A phenylalanine midway along a largely nonpolar helix marks this site on the target, a DUF1294 domain-containing protein from Asticcacaulis. The binder is a 92-residue minibinder with three helices. All structures and binding outcomes here come from computation, and none has been measured.

Target: MTIWFYLALYLGMVNFLTYVVWAMDKKYAVHGARRVSERRLLGLCLLGGWPSALIGTYRLRHKSSKPSFLVKMYALIALQIGSLGWLTWYAIAAV

Starting binder: HHEKEAKKEMVKEFKEEVKEEMELFMKFINKLIKQHFPKEKVKKIQKEAKEQMEEFLDTLFEAMLIYDDPDLITDIAFLFMRKLFEIFVKND

Co-folded model of the target and the binder:
């Protein structure tokens, strides 16, 4: 199905790019350079990149020492799951 | 010169950290292309996608060496995403 191809492509791409950005931000942090803004990091999670953000946080130990960022990230994840569940439920009920 | 060598080392370390993920992503994409497109188009589309990935990585690494702006890197990433979608839409 064409729609499943583009959905899989989108999720694969956003997760790959999220991991790349997490890895880059860690390298900037380690070398004392300017950091990627929290807004951009959280935006990637919002776009559906949060699986790679979770893996990157665990594997790279990036942002694990910043509870305020983690709270924001988990809140966005919960809102996304809740919103998709709500929309899916409405779509089923409308049939 | 010390600054230049530190940036080169940072980019080299970054390359190694993302190399495995890049390979996994390309493997994933090549599988999707094979499943979605007609057999006669698969090789062409896979080649185009590989060329865009190589261009993305070259642009990304160069930007890391030249610019001290990590937010620029995310802009480059979104451009790559757009170009890759354009390849698939064009051939679909």
């Amino acid at each position: 199905m064409t729609i499943w191809f583009y959905l899989a492509l989108y999720l694969g791409m956003v997760n790959f790019l999220t991991y790349v950005v997490w890895a880059m931000d860690k390298k900037y942090a380690v070398h004392g350079a300017r950091r990627v803004s929290e807004r951009r990091l959280l935006g990637l999670c919002l776009l559906g990149g949060w699986p790679s953000a979770l893996i990157g946080t665990y594997r790279l130990r990036h942002k694990s020492s910043k509870p305020s960022f983690l709270v924001k990230m988990y809140a966005l994840i919960a809102l996304q799951i809740g919103s998709l569940g709500w929309l899916t439920w409405y779509a089923i009920a409308a049939v | 010169h010390h600054e230049k060598e530190a940036k080169k080392e940072m980019v080299k370390e970054f390359k190694e950290e993302v190399k495995e993920e890049m390979e996994l992503f390309m493997k994933f994409i090549n599988k999707l292309i094979k499943q979605h497109f007609p057999k006669e188009k698969v090789k062409k589309i896979q080649k185009e996608a590989k060329e865009q990935m190589e261009e993305f990585l070259d642009t990304l690494f160069e930007a890391m060496l030249i610019y001290d702006d990590p937010d620029l890197i995310t802009d480059i990433a979104f451009l790559f995403m757009r170009k890759l979608f354009e390849i698939f839409v064009k051939n679909d």

That phenylalanine is the target's Phe16. Every change is made to the binder, on the current lead, which is initially the starting sequence.

## Variant 1

Met22, in the binder's first helix, rests against target Phe16. With M22A, is binding tightened or loosened?

Prediction: Seemingly neither, so the lead stands. Alanine still reaches Phe16, suggesting that a long side chain is unnecessary here.

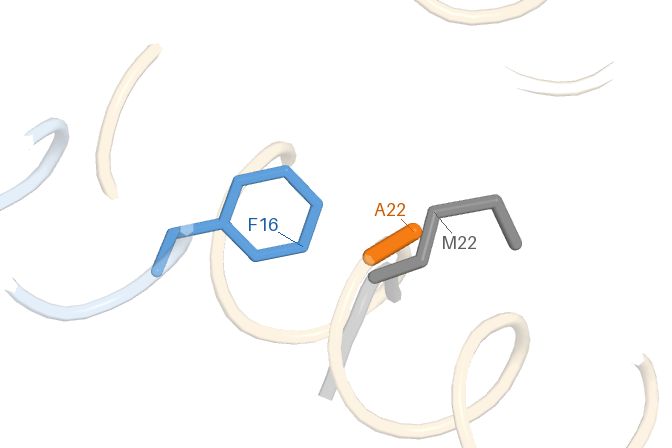
M22A beside target Phe16, with the old side chain gray, the new one orange and target residues blue. Throughout, dashed lines are the polar contacts of just the one model drawn; some don't hold up in repeat predictions, and the text doesn't count them.

## Variant 2

The binder's Phe14, also in the first helix, covers target Val20, Ala23, Met24 and Lys27. What happens to binding in the F14L variant?

Prediction: It likely stays put, and the lead is unchanged. Leucine gives up only Val20, so a smaller hydrophobic group apparently suffices.

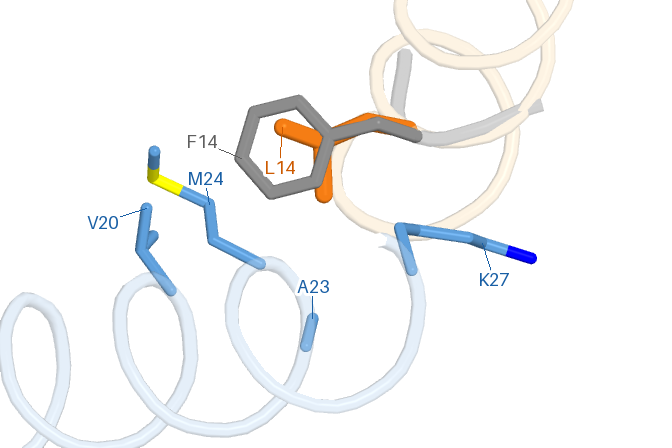
F14L with target Val20, Ala23, Met24 and Lys27.

## Variant 3

Glu21, in the binder's first helix, touches target Tyr19 and forms a salt bridge with Arg59. After E21P, how well does this binder bind?

Prediction: Probably better than before, making this the current lead. Proline loses the salt bridge but meets both Phe16 and Tyr19. Its compact nonpolar ring may suit these aromatics better than a carboxylate does, although proline usually strains a helix.

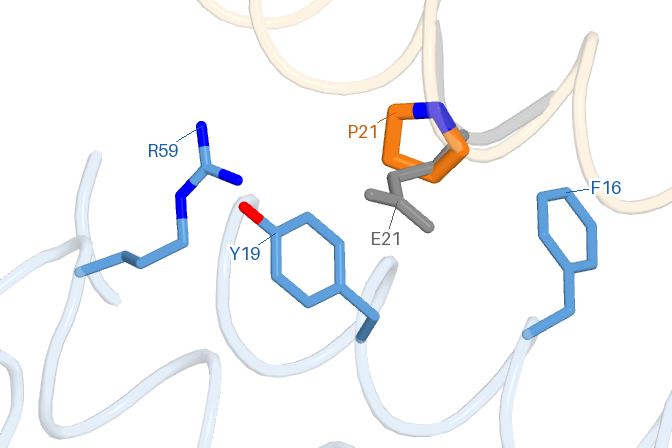
E21P with target Phe16, Tyr19 and Arg59.

## Variant 4

Binder Glu17 pairs with target Lys27, and binder Leu60 grazes Val20 and Met24. Met81, in the third helix, lies against target Tyr10, Met13 and Leu17. With E17M+L60E+M81A, is binding tightened or loosened?

Prediction: Seemingly neither, and the lead stays. Met17 spreads over target Ala23, Lys26, Lys27 and Leu60, Glu60 meets Met24, and Ala81 retains only Met13. Binder Glu13 takes over the bridge to Lys27, so gains and losses may cancel.

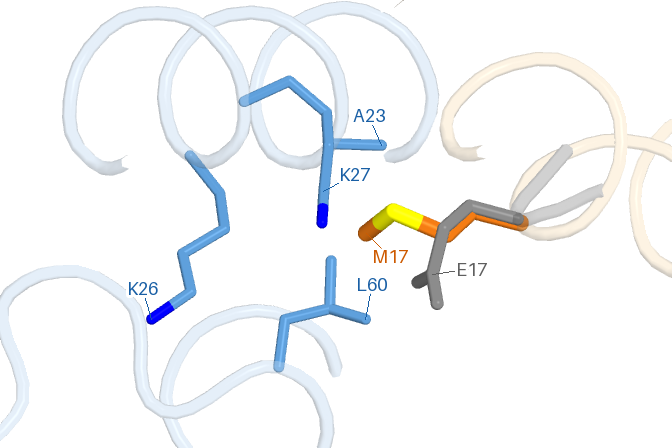
E17M with target Ala23, Lys26, Lys27 and Leu60.

## Variant 5

Binder Glu17 bridges to target Lys27, and Pro21 touches Phe16 and Tyr19. In a binder loop, Asp68 brushes target Arg34 while Asp69 pairs with it. What happens to binding in the E17P+P21A+D68E+D69R variant?

Prediction: It likely goes down, so the variant is dropped. Ala21 keeps both aromatic partners, but Pro17 reaches only Ala23 and Glu68 has no stable partner. Arg69 puts positive charge near Arg34. Repulsion and lost salt bridges are plausible causes, though neither is isolated.

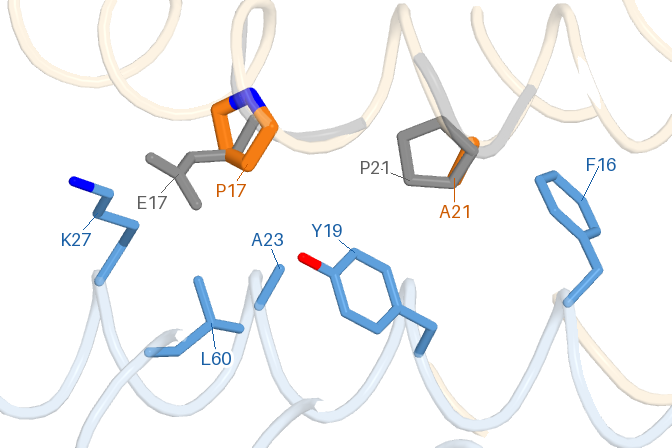
E17P+P21A with target Phe16, Tyr19, Ala23, Lys27 and Leu60.

## Variant 6

Binder Ala6 and Asp68 just reach target His31 and Arg34, respectively. Phe14 covers the patch around target Met24, and Phe25 lies over Gly12, Met13 and Phe16. After A6K+F14K+F25M+D68Q, how well does this binder bind?

Prediction: Probably less well than before, and the lead stands. Lys6 finds no lasting partner, Gln68 grazes Tyr28, and Met25 keeps the old contacts. Lys14 hydrogen-bonds to the Ala23 backbone, but its charge on a greasy patch beside target Lys27 may be costly.

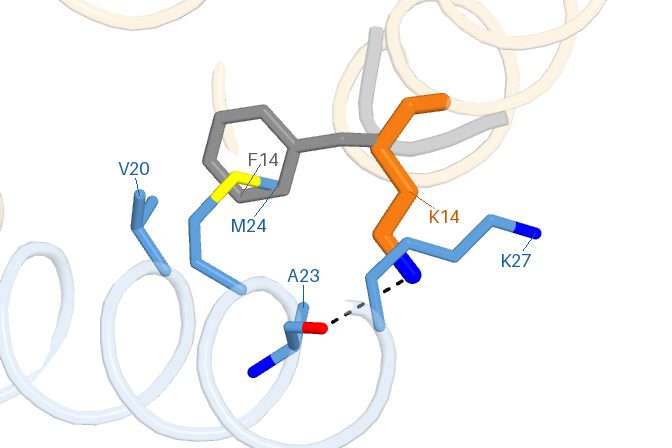
F14K with target Val20, Ala23, Met24 and Lys27.

## Variant 7

Phe78, in the binder's third helix, leans on target Leu47. With F78T, is binding tightened or loosened?

Prediction: Seemingly neither, leaving the lead in place. Threonine makes no consistent contact, and the salt bridges from binder Asp69 and Asp75 lapse, while binder Ile73 gains Val21. The Leu47 contact appears dispensable.

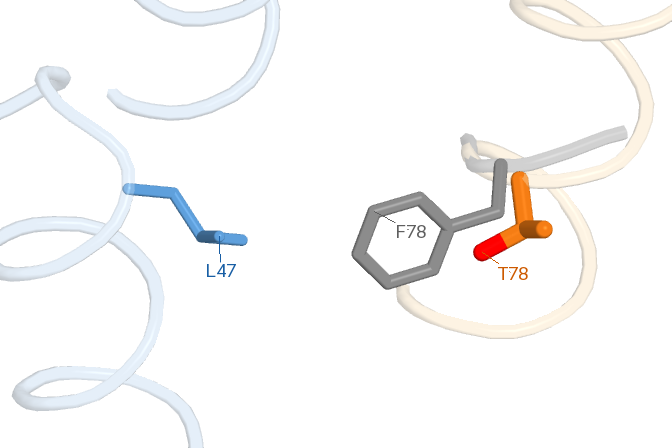
F78T with target Leu47.

## Variant 8

Binder Phe14 covers the target's Met24 patch, Leu57 in the second helix has no regular partner, and Thr74 hydrogen-bonds to target Arg40. What happens to binding in the F14L+L57F+T74V variant?

Prediction: It likely stays put, so nothing is carried forward. Leu14 again lets go of Val20. Phe57 reaches Phe16 as binder Pro21 and Phe56 lose it. Val74 touches Val21 and Arg40 but cannot make the hydrogen bond, perhaps offsetting any gain.

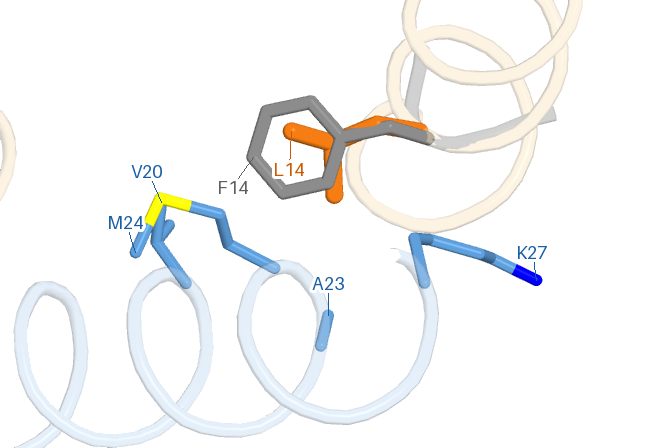
F14L with target Val20, Ala23, Met24 and Lys27.

## Variant 9

His2 and Glu3, at the binder's N-terminus, have no settled contact with the target, while Phe78 touches target Leu47. After H2P+E3S+F78T, how well does this binder bind?

Prediction: Probably better than before, and this becomes the current lead. Pro2 meets target Ala33, while Ser3 and Thr78 remain free. Since F78T alone made little difference, the N-terminal pair may be responsible, possibly by ordering the start of the helix.

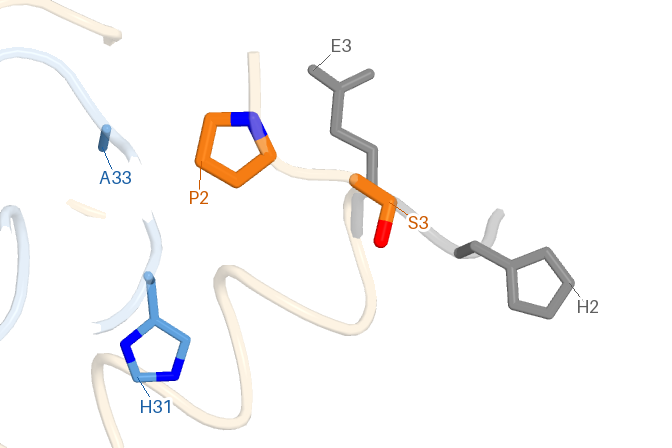
H2P+E3S with target His31 and Ala33, the old binder laid onto the new pose.

## Variant 10

Met53, in the binder's second helix, touches target Phe16. With M53L, is binding tightened or loosened?

Prediction: Seemingly neither, and the lead is kept. Leucine holds the same contact, though binder Met22 slips off Phe16. Either hydrophobic side chain seems adequate.

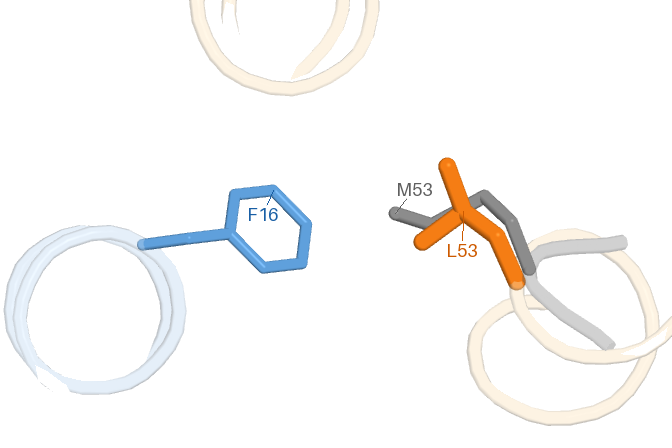
M53L with target Phe16.

## Variant 11

Binder Glu13 touches target Lys27. Toward the target's N-terminus, binder Phe28 covers Ala8 and Gly12, Leu32 meets Phe5 and Ala8, and Phe88 meets Phe5 and Leu9. What happens to binding in the E13N+F28M+L32F+F88Y variant?

Prediction: It likely goes down, so the lead stays. Asn13 keeps Lys27, Phe32 adds Leu9 and Tyr88 adds Tyr6, but Met28 loses Ala8 and binder Phe37 loses Phe5. Shifting the bulk may spoil the fit, though the contacts single out no cause.

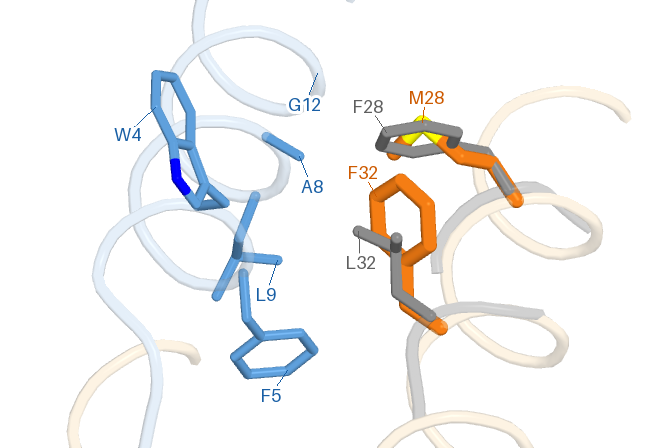
F28M+L32F with target Trp4, Phe5, Ala8, Leu9 and Gly12.

## Variant 12

In the binder's first helix, Phe25 covers target Gly12, Met13 and Phe16. Leu32 and His36 press on target Phe5, which Ile33 only skims. After F25D+L32K+I33K+H36W, how well does this binder bind?

Prediction: Probably far less well than before, and the variant is discarded. No reliable bound arrangement emerges, so new contacts cannot be described. Three charges facing a nonpolar surface would be costly to strip of water, a likely explanation, though the bulky Trp36 may contribute.

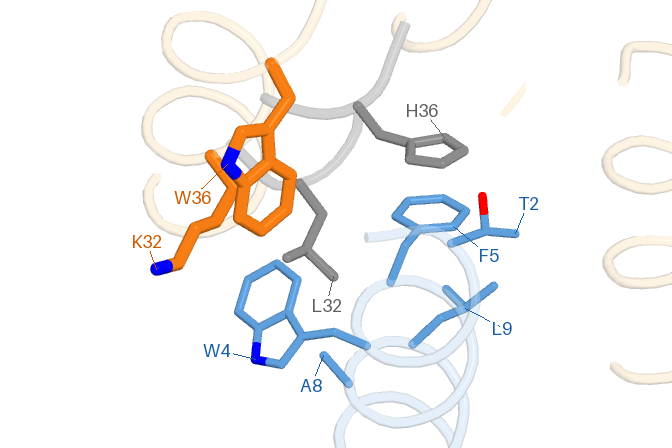
L32K+H36W with target Thr2, Trp4, Phe5, Ala8 and Leu9, the variant laid onto the earlier design's pose.

## Variant 13

Met10, in the binder's first helix, lies among target Lys27, Tyr28 and His31. With M10H, is binding tightened or loosened?

Prediction: Loosened, by the look of it, so Met10 stays. Histidine hydrogen-bonds to His31 but leaves Lys27 and Tyr28. The polar bond apparently cannot repay the packing of a flexible, nonpolar chain.

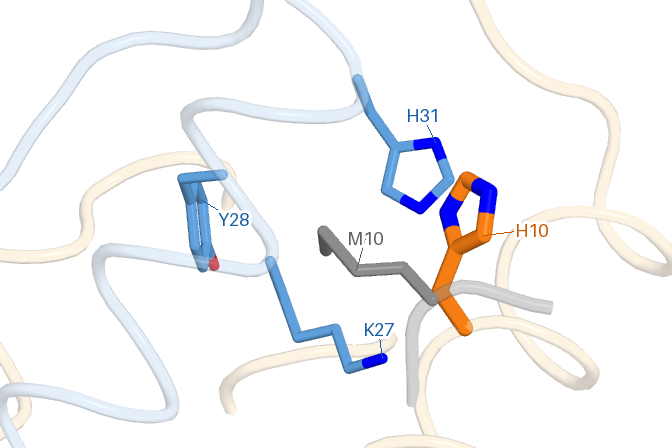
M10H with target Lys27, Tyr28 and His31.

## Variant 14

Binder Pro21 touches target Tyr19, Phe25 covers Gly12, Met13 and Phe16, and Thr74 hydrogen-bonds to Arg40. What happens to binding in the P21F+F25Y+T74D variant?

Prediction: It likely goes down, and the lead stands. Phe21 adds Phe16 and Ile55, Tyr25 keeps the old partners, and Asp74 forms a salt bridge with Arg40. These gains do not explain the outcome. Burying a hydroxyl may cost something, as may binder Asp71 losing its bond to the target's Ser37 backbone.

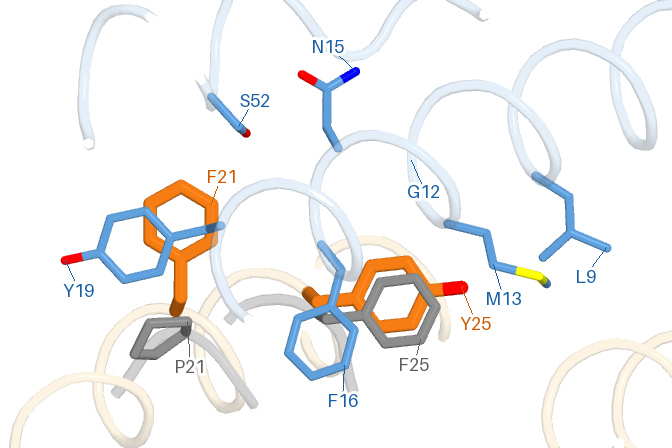
P21F+F25Y with target Leu9, Gly12, Met13, Asn15, Phe16, Tyr19 and Ser52.

## Variant 15

Binder Lys4 and Leu57 have no stable target partners, Ala6 grazes target His31, and Phe14 covers Val20, Ala23, Met24 and Lys27. After K4L+A6V+F14L+L57F, how well does this binder bind?

Prediction: Probably better than before, making it the current lead. Leu4 stays free, Val6 settles against His31, Leu14 keeps Ala23 and Met24, and Phe57 covers Phe16 and the vacated Val20. Fuller nonpolar packing may help, but no change earns sole credit: F14L and L57F brought no predicted gain when combined with T74V.

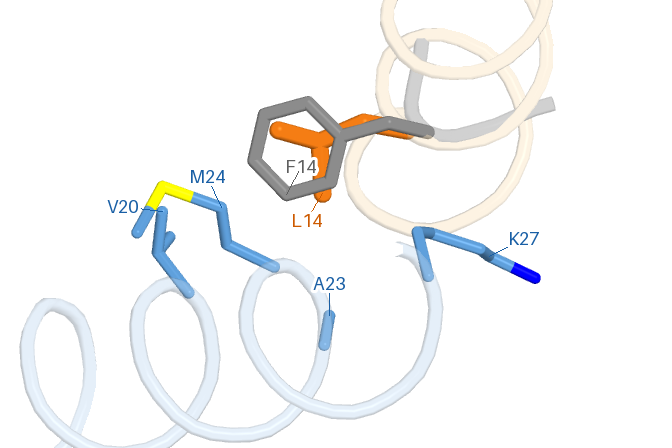
F14L with target Val20, Ala23, Met24 and Lys27.

## Variant 16

Binder His36 touches target Thr2 and Phe5. Pro70, opening the third helix, nestles against target Tyr28, Arg34, Arg35 and Val36, while Ile73 meets Val21 and Met24. With H36I+P70L+I73F, is binding tightened or loosened?

Prediction: Loosened, by the look of it, so the lead stays. Ile36 trades Thr2 for Met1, Phe73 adds Leu17, and Leu70 gains Met24 but loses both arginines. The larger side chains may unseat the binder from this target loop.

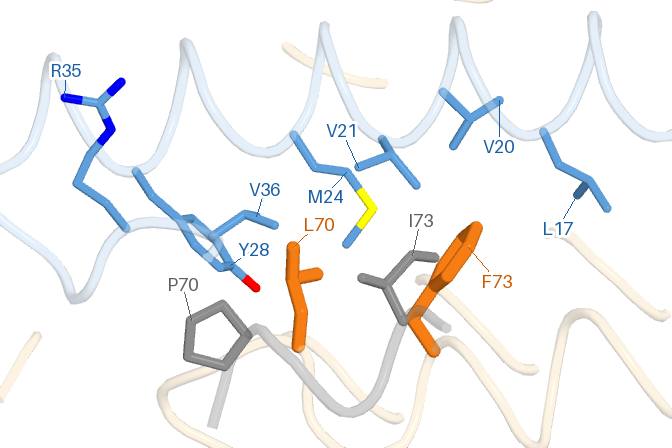
P70L+I73F with target Leu17, Val20, Val21, Met24, Tyr28, Arg35 and Val36.

## What the target wants

The best design is variant 15, which carries E21P, H2P+E3S+F78T and K4L+A6V+F14L+L57F. It is predicted to bind far better than the starting binder, with a confidently modelled interface.

Final binder: HPSLEVKKEMVKELKEEVKEPMELFMKFINKLIKQHFPKEKVKKIQKEAKEQMEEFFDTLFEAMLIYDDPDLITDIATLFMRKLFEIFVKND

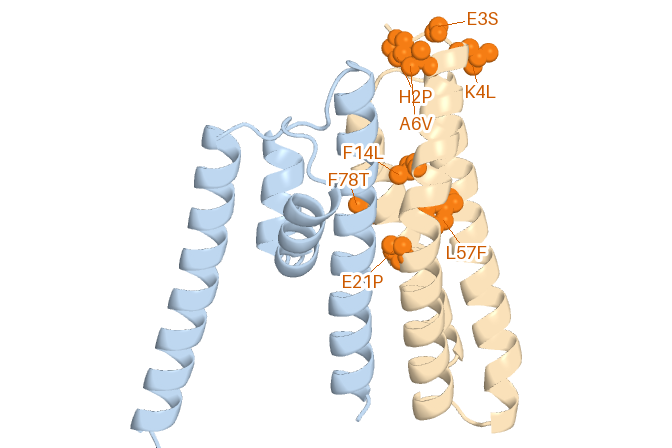
The final complex, target pale blue and binder pale orange, with side chains that differ from the start as orange spheres.

The predictions favor broad nonpolar coverage of the target's first helix. Binder Phe25, Phe28, Leu32, Met81, Phe85 and Phe88 cover the stretch from target Phe5 to Leu17. Pro21 meets Tyr19, Phe57 spans Phe16 and Val20, Leu14 covers Ala23 and Met24, and Val6 and Met10 meet His31. Binder positions 14, 22 and 53 tolerate alternative hydrophobic residues, and position 78 needs no aromatic ring.

At the target's basic edge, the favored design places binder Glu17 by Lys27, Asp69 and Asp71 by Arg34, and Asp71 and Thr74 by Arg40, with compact Pro70 against the loop.

The predictions argue against histidine at binder position 10. From combined changes, they also caution against charges on the nonpolar face, positive charge near target Arg34, and extra bulk at binder positions 70 and 73.